The starting design was a 90-residue minibinder that lay against a bacterial DUF4442 domain-containing protein, making contact through its first helix, its second strand and the loop between them.

Target sequence: MASSPGTRLLSLWRRLSALPGGEWLFAKIFARTVPYSGSVRPRIKVLEPGHAEVEIPDIRANRQHLGSVHAIALMNVAEMASGLAMMAGLPENIRGIVTTLSMTYHKKARGTIRAVSRVTVPTVTADQDFEVIAECFDPSGTKVATGKVLWRLGPAR

Starting binder: MRIVTSDPEEFERYSLAAAEVVDEIEDGEVELEITQVESEEDLPEVPDDGEPKIGIVEVPDASGEPKVVSLANKDDDELIQIFRDFANEQ

Predicted complex (target, then binder):
């Protein structure tokens, strides 16, 4: 997920999450705007400026052949949470792309995984680099992976 | 293990190959970093082998200097093997 207009995204989330089935619909719309995903059926659970939480279910499509959650799925959901947390707090004229993805895989992940990202959203007036951290937790609350995502932010042209 | 590329499409391809290797590691913490730079000029230096620079992977050697390998013109199986070799040195 390279960039998205954060203000429009947050507005859509607020309108849809207020409706029955809206969280599911938002997730389907979001998944279609990002053709590649290392995570299947991501569900946004929290979306606020500076705070996002994304879940991926424990289903076969998210598992590697030994039964743990794919490293690519963990990488993707961490990136997604980091981007949502940051971009939801930025004006729609700010664009961003990921320039570095640093993952630490602490232990094999099992079960439904929840990626959590919290960030103090920066004020962007010129091109700058900004690091956002996302942490992945299993159902017992154990941290299974940490993503440090470096974003290149700047005014849209 | 640190992967650097100037090509956005290779960023995704390298990420997938590296993650496959991470899945093979049973014990211990695994660290993976993938960086996209703006142009080929920003890539770390590699020995000139006559191939265009598209991406590189580096790992510290015994001297503490990064060991750098070109990823140019590698298919998926070759990428996975290169990353597997680097992962076993960590």
């Amino acid at each position: 997920m390279a960039s998205s207009p954060g203000t429009r995204l947050l507005s859509l989330w607020r309108r849809l999450s207020a409706l029955p089935g809206g969280e599911w619909l938002f997730a389907k719309i979001f998944a279609r705007t990002v053709p590649y995903s290392g995570s299947v059926r991501p569900r946004i659970k929290v979306l606020e400026p500076g705070h996002a939480e994304v879940e991926i279910p424990d289903i076969r499509a998210n598992r590697q052949h030994l039964g743990s959650v794919h490293a690519i799925a963990l990488m993707n959901v961490a990136e997604m949470a980091s981007g949502l947390a940051m971009m939801a707090g930025l004006p729609e004229n700010i664009r961003g792309i990921v320039t570095t993805l640093s993952m630490t895989y602490h232990k094999k992940a099992r079960g439904t995984i929840r990626a959590v990202s919290r960030v103090t959203v920066p004020t962007v007036t010129a091109d700058q680099d900004f690091e956002v951290i996302a942490e992945c937790f299993d159902p017992s609350g154990t941290k299974v992976a940490t993503g440090k995502v470096l974003w290149r932010l700047g005014p849209a042209r | 293990m640190r992967i650097v590329t100037s090509d956005p499409e290779e960023f995704e391809r390298y990420s997938l190959a590296a993650a496959e290797v991470v899945d093979e590691i049973e014990d211990g913490e695994v660290e993976l970093e993938i960086t996209q730079v703006e142009s080929e000029e920003d890539l770390p230096e590699v020995p000139d082998d006559g191939e265009p620079k598209i991406g590189i992977v580096e790992v510290p050697d015994a001297s503490g200097e990064p060991k750098v390998v070109s990823l140019a013109n590698k298919d998926d199986d070759e990428l996975i093997q290169i990353f597997r070799d680097f992962a076993n040195e960590q």

All structures and outcomes described here were computed, and none reflects a measured affinity.

Binder Val30, Leu32, Ile34 and Gln36 paired backbone to backbone with target Tyr105, Met103, Leu101 and Thr99, respectively. The binder's helix covered target Ala71 and Ile72, with its Asp23 reaching target His70. Each variant was built on and compared with the best design so far, the current lead. All mutations were in the binder.

The first variant was S15R/V30Y/E31V/I34L. Binder Ser15 had grazed target Ile72 and Met75, Glu31 had grazed target Met103 and Thr104, and Val30 and Ile34 had supplied backbone pairing. The set was predicted to be helpful and became the current lead. Arg15 lay against target Met75, hydrogen-bonded to Asn76 and formed a salt bridge with Glu79. Leu34 also reached target Met75, Val31 rested on target Thr104, and Tyr30 kept the pairing. Charge complementarity and added nonpolar contact probably contributed, although no mutation was tested alone.

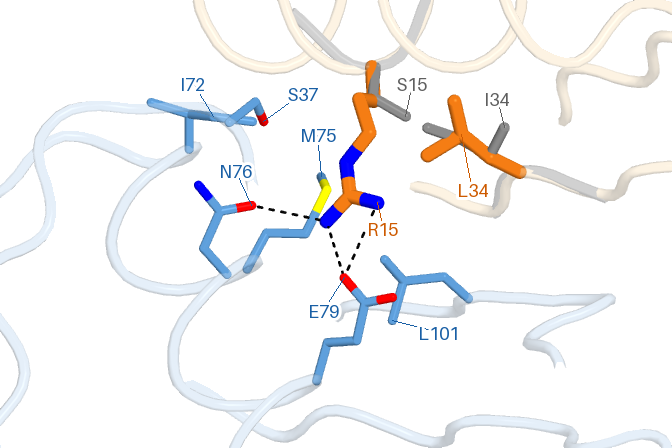
I34L and S15R near target Met75, Asn76, Glu79 and Leu101, with old side chains gray, new ones orange and target residues blue. Dashes in these pictures mark polar contacts in a single prediction; the text counts only contacts that most of the models share.

E12T/R15N/D23F/L34N replaced Glu12, now hydrogen-bonded to target Ser37, both residues touching target Met75, and Asp23, which bonded to target His70 and the Ala71 backbone. The prediction was that this was very harmful. The binder could not be placed reliably, so any explanation is tentative, but losing the salt bridge and a nonpolar contact together may have mattered.

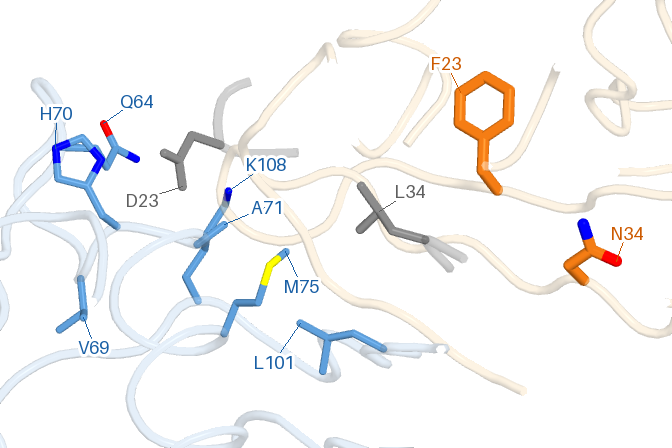
D23F and L34N, laid onto the current lead's pose, near target His70, Ala71 and Met75.

In R15E/D23N/Y30H/E33L, Arg15 and Asp23 changed alongside the strand-paired Tyr30 and Glu33, which lay across target Thr100 and Ser102. The variant was predicted to be strongly harmful. Asn23, His30 and Leu33 preserved their predecessors' contacts, but Glu15 put a negative charge beside target Glu79, making repulsion a likely contributor.

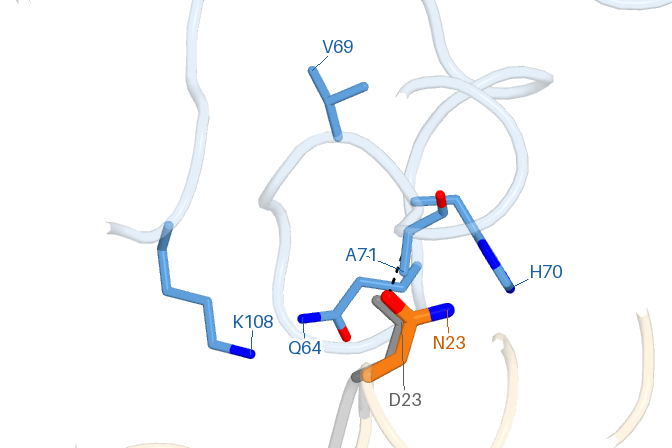
D23N beside target Gln64, His70, Ala71 and Lys108.

E12L/L32F/L34V/E38F altered Glu12, the leucines paired with target Met103 and Leu101, and Glu38, which skimmed target Arg152. Together these were predicted to be very harmful. The pose changed: Phe32, Val34 and Phe38 paired with target Tyr105, Met103 and Thr99, a slip of two residues. Backbone hydrogen bonds are not specific to a sequence, so the new side chains may have favored another register.

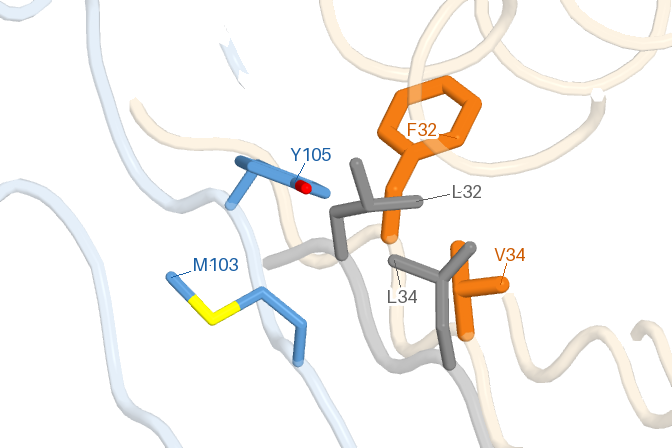
L34V and L32F by target Met103 and Tyr105, with the old binder laid onto the new pose.

L16Y/A19K enlarged two helix residues that rested on target Ile72, with Ala19 also touching target Ala71. A strongly harmful effect was predicted. Tyr16 reached target Tyr36, but Lys19 lost target Ala71, and binder Leu34 came away from target Met75. The larger side chains may have kept the helix from seating closely.

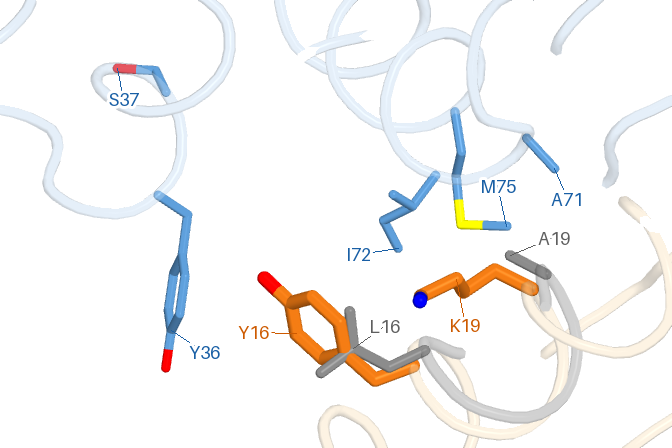
A19K and L16Y near target Tyr36, Ala71 and Ile72.

E12D/D23M exchanged the side chains that bonded to target Ser37, His70 and Ala71. It was predicted to be harmless, with no gain, and was not adopted. Asp12 only brushed target Tyr36. Met23 lost the side-chain hydrogen bonds but still fitted against target Gln64, His70 and Ala71, while binder Glu20 picked up a bond to His70, perhaps compensating.

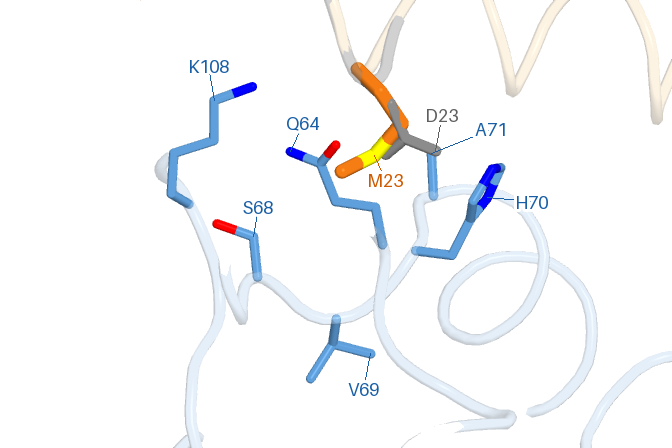
D23M among target Gln64, His70, Ala71 and Lys108.

A19G/G28R/V31S/E33K changed Ala19 over target Ala71 and Ile72, Gly28 near target Tyr105 and His106, and Val31 and Glu33 along the target strand. This too was predicted to be harmless, and the current lead stayed. Gly19 and Arg28 made little contact, Ser31 hydrogen-bonded to target Thr104, and Lys33 retained target Thr100. Small losses and gains may have balanced.

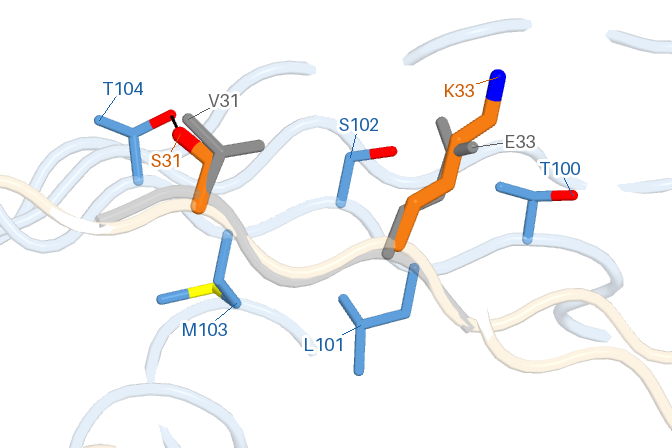
E33K and V31S facing target Thr100, Ser102 and Thr104.

D23E/E26V/E29M/L34F involved Asp23, Glu26 at the fringe of target Lys108, Glu29 on target Thr104 and His106, and Leu34 on target Met75. The combination was predicted to be very harmful. Packing largely persisted, but Glu23 made no hydrogen bond to target His70, nor Met29 to target His106. Those losses, or the bulk of Phe34, could have contributed.

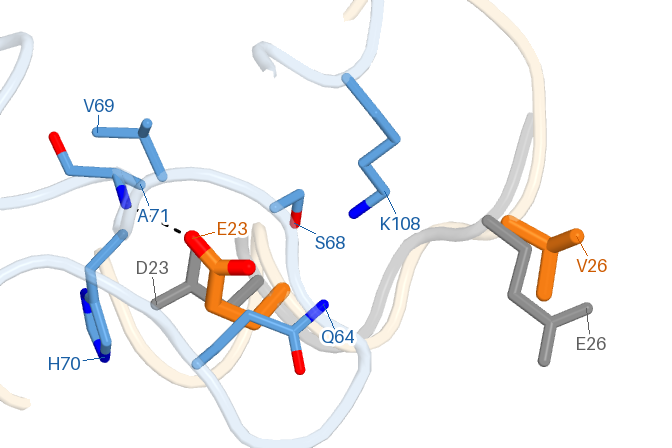
D23E and E26V near target His70, Ala71 and Lys108.

E12Y/A19W/D23Q/Q36H replaced helix residues facing target Ser37, Ile72 and His70, plus binder Gln36, which bonded to the backbone of target Val98 and Thr99. It emerged as strongly harmful in the prediction. Trp19 reached target Met75 and Tyr105, yet Gln23 retained only target His70, His36 lost target Val98, and binder Leu16 and Leu34 lost their packing. Tryptophan may have wedged the surfaces apart.

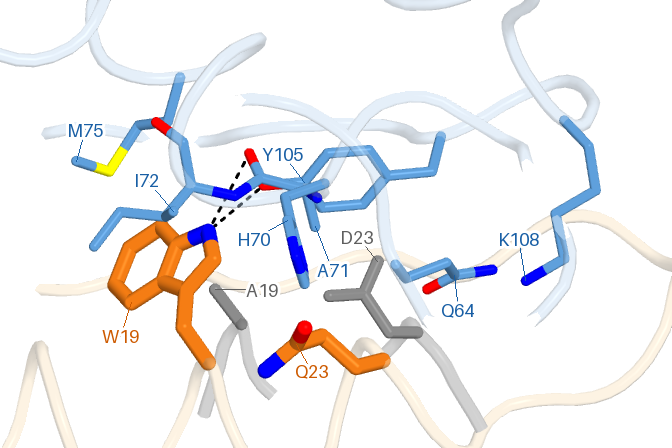
D23Q and A19W with target His70, Ala71, Met75 and Tyr105.

R15Q/D23E/Y30W/E38K changed the binder residues at target Glu79, His70, Tyr105 and, loosely, Arg152. These mutations were predicted to be very harmful. Gln15 still touched target Met75 but engaged neither Asn76 nor Glu79, and Glu23 again lacked the bond to target His70. Trp30 stayed paired, while Lys38 had no lasting contact. The missing polar interactions were a plausible cause.

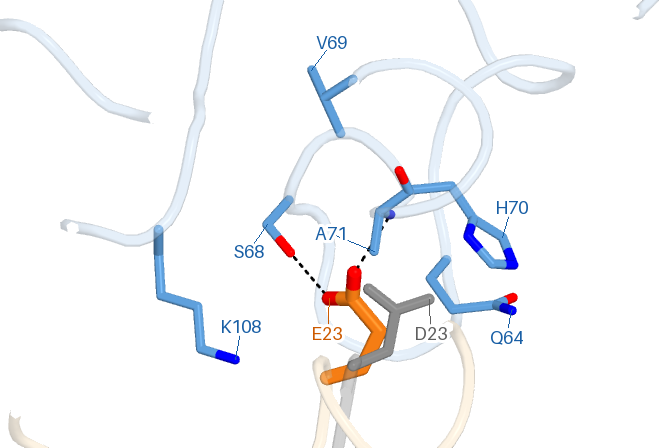
D23E beside target Gln64, His70 and Ala71.

D23E/I25H lengthened the acid at target His70 and replaced Ile25, whose backbone bonded to target Lys108. The pair was predicted to be harmful. His25 kept that bond, but Glu23 lost its bond to target His70, binder Val22 its bond to target Lys108, and binder Leu34 its contact with target Met75. The helix end may have been nudged out of place.

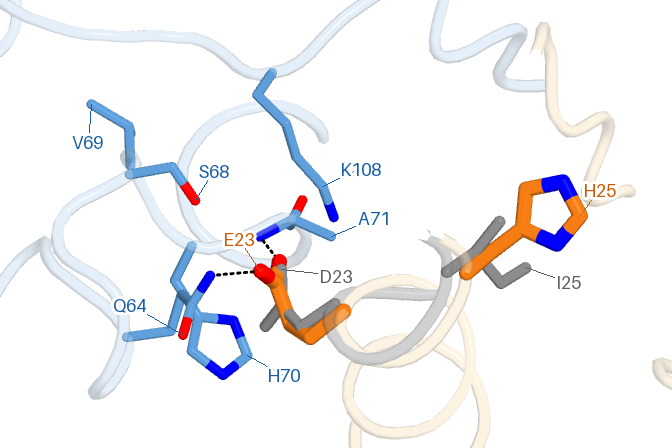
D23E and I25H near target His70, Ala71 and Lys108.

In V22F/V31S, one valine had rested on target Ala71 and Tyr105 and the other on target Thr104. The predicted effect was harmful. Phe22 lost target Ala71, and binder Leu34 lost target Met75. Ser31 bonded to target Thr104 as it had in a harmless variant, so the larger ring at position 22 was the likelier cause.

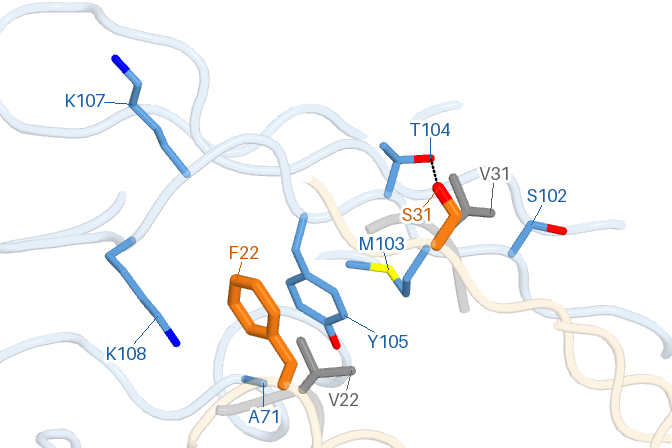
V22F and V31S with target Ala71, Thr104 and Tyr105.

E12A/V69S removed the side chain bonded to target Ser37 and changed the binder's own Val69, a fourth-strand residue with no persistent target contact. Predicted to be helpful, this variant became the current lead. Neither new residue touched the target consistently, so their contacts did not explain the gain, but the Ser37 bond appeared dispensable.

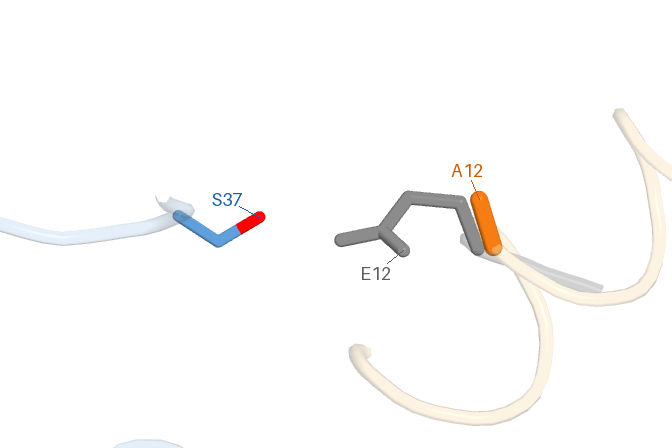
E12A near target Ser37.

G28L/Y30F/V31M/T35S altered Gly28 and Tyr30 by target Tyr105, Val31 on target Thr104, and Thr35, which hydrogen-bonded to target Thr100. It was predicted to be very harmful. No dependable pose emerged, leaving the cause unresolved.

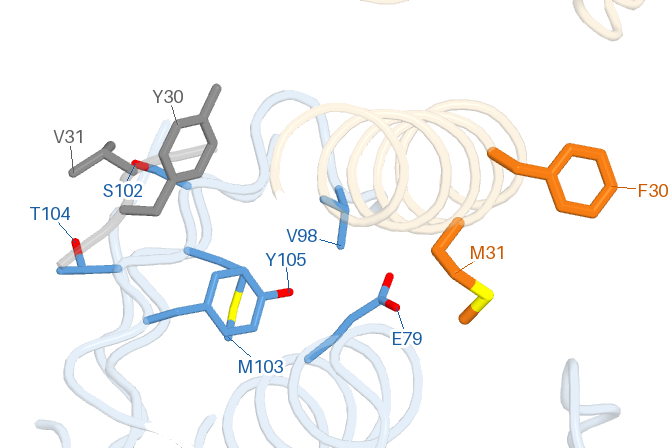
Y30F and V31M, laid onto the current lead's pose, near target Met103, Thr104 and Tyr105.

V22Y/D23S/G28L/E33T changed two helix residues on target Ala71, the loop glycine, and Glu33 over target Thr100 and Ser102. A harmful result was predicted. Ser23 kept the hydrogen bonds of aspartate and Thr33 gained one to target Ser102, but Tyr22 lost target Ala71 and Lys108. An aromatic ring again seemed a poor fit at position 22.

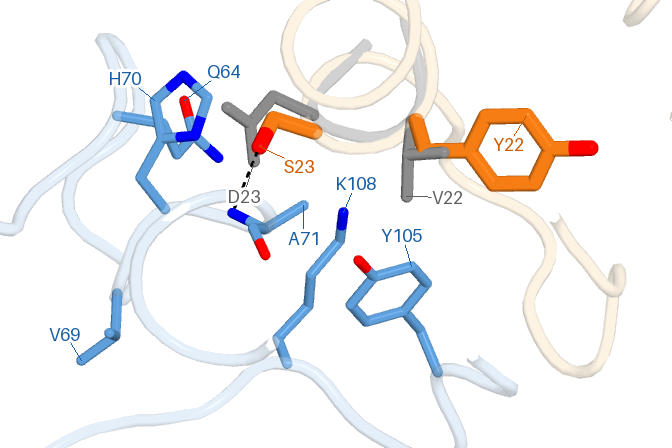
D23S and V22Y near target His70, Ala71, Tyr105 and Lys108.

E26Q/Y30R/E33I/E38W replaced the peripheral Glu26 and Glu38, Tyr30 opposite target Tyr105, and Glu33 on target Thr100 and Ser102. The set was predicted to be harmful. Trp38 settled on target Arg152 and Arg30 added contacts with target Tyr105, but Arg30 also approached target Lys108, and Ile33 lost target Thr100. Repulsion between the positive charges may have offset the additions.

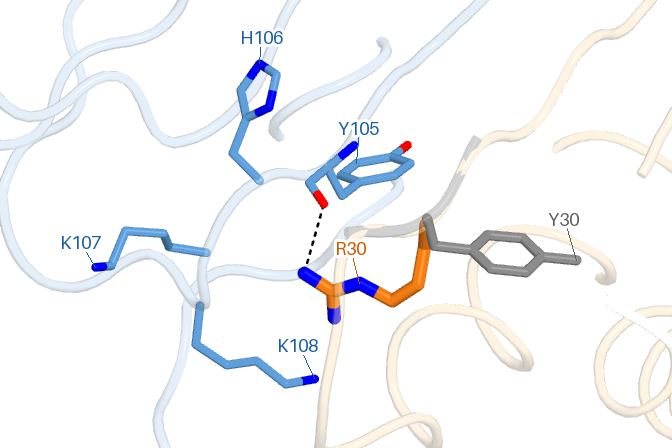
Y30R beside target Tyr105, His106, Lys107 and Lys108.

E26K/E29D/Y30G/L32M changed Glu26 near target Leu66 and Lys108, Glu29 on target Thr104 and His106, and Tyr30 and Leu32, both now contacting target Tyr105. The outcome was predicted to be strongly harmful. The shorter Asp29 lost the bond to target His106, and Met32 traded target Tyr105 for Met75. Gly30 stayed paired, although glycine's flexibility may have destabilized the strand.

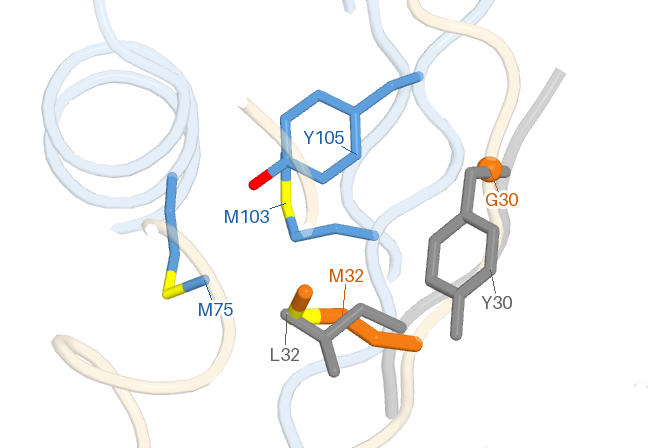
L32M and Y30G with target Met75, Met103 and Tyr105.

R15F/V31F replaced the arginine at target Met75, Asn76 and Glu79 and the valine on target Thor104. Jointly, the two were predicted to be very harmful. Phe15 lay on target Ile72 and Met75, while Phe31 turned to target Ser102. Nonpolar contact apparently did not make up for arginine's hydrogen bond and salt bridge.

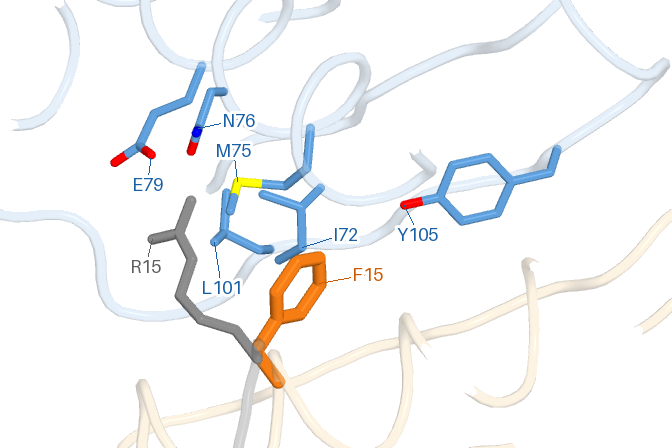
R15F among target Ile72, Met75, Asn76 and Glu79.

The best design overall carried E12A/S15R/V30Y/E31V/I34L/V69S. It was predicted to improve on the start, and its interface was modelled with confidence.

Final binder: MRIVTSDPEEFARYRLAAAEVVDEIEDGEYVLELTQVESEEDLPEVPDDGEPKIGIVEVPDASGEPKVSSLANKDDDELIQIFRDFANEQ

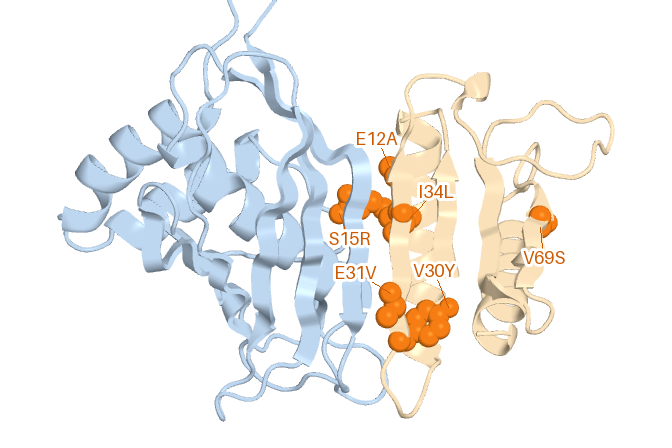
The final complex, with the target pale blue, the binder pale orange and side chains that differ from the start as orange spheres.

The predictions favored a binder whose strand paired with target Thr99 to Tyr105 through positions 30, 32, 34 and 36. Leucines at 32 and 34 covered target Tyr105 and Met75, Val31 met target Thr104, and Glu29, Thr35 and Gln36 hydrogen-bonded to target His106, Thr100 and Val98. On the helix, they favored a long, positive arginine at 15 for target Asn76 and Glu79, with Leu16, a small residue at 19 and a compact Val22 over target Ala71 and Ile72. Aspartate at 23 suited target His70, although methionine was tolerated in one variant, and position 12 needed no contact.

Because mutations always came in groups, the features to avoid remained inferences. The predictions disfavored variants that removed Arg15, placed bulky side chains at 19 or 22, put glutamate at 23, brought a positive charge at 30 close to target Lys108, or shifted the register of the strand.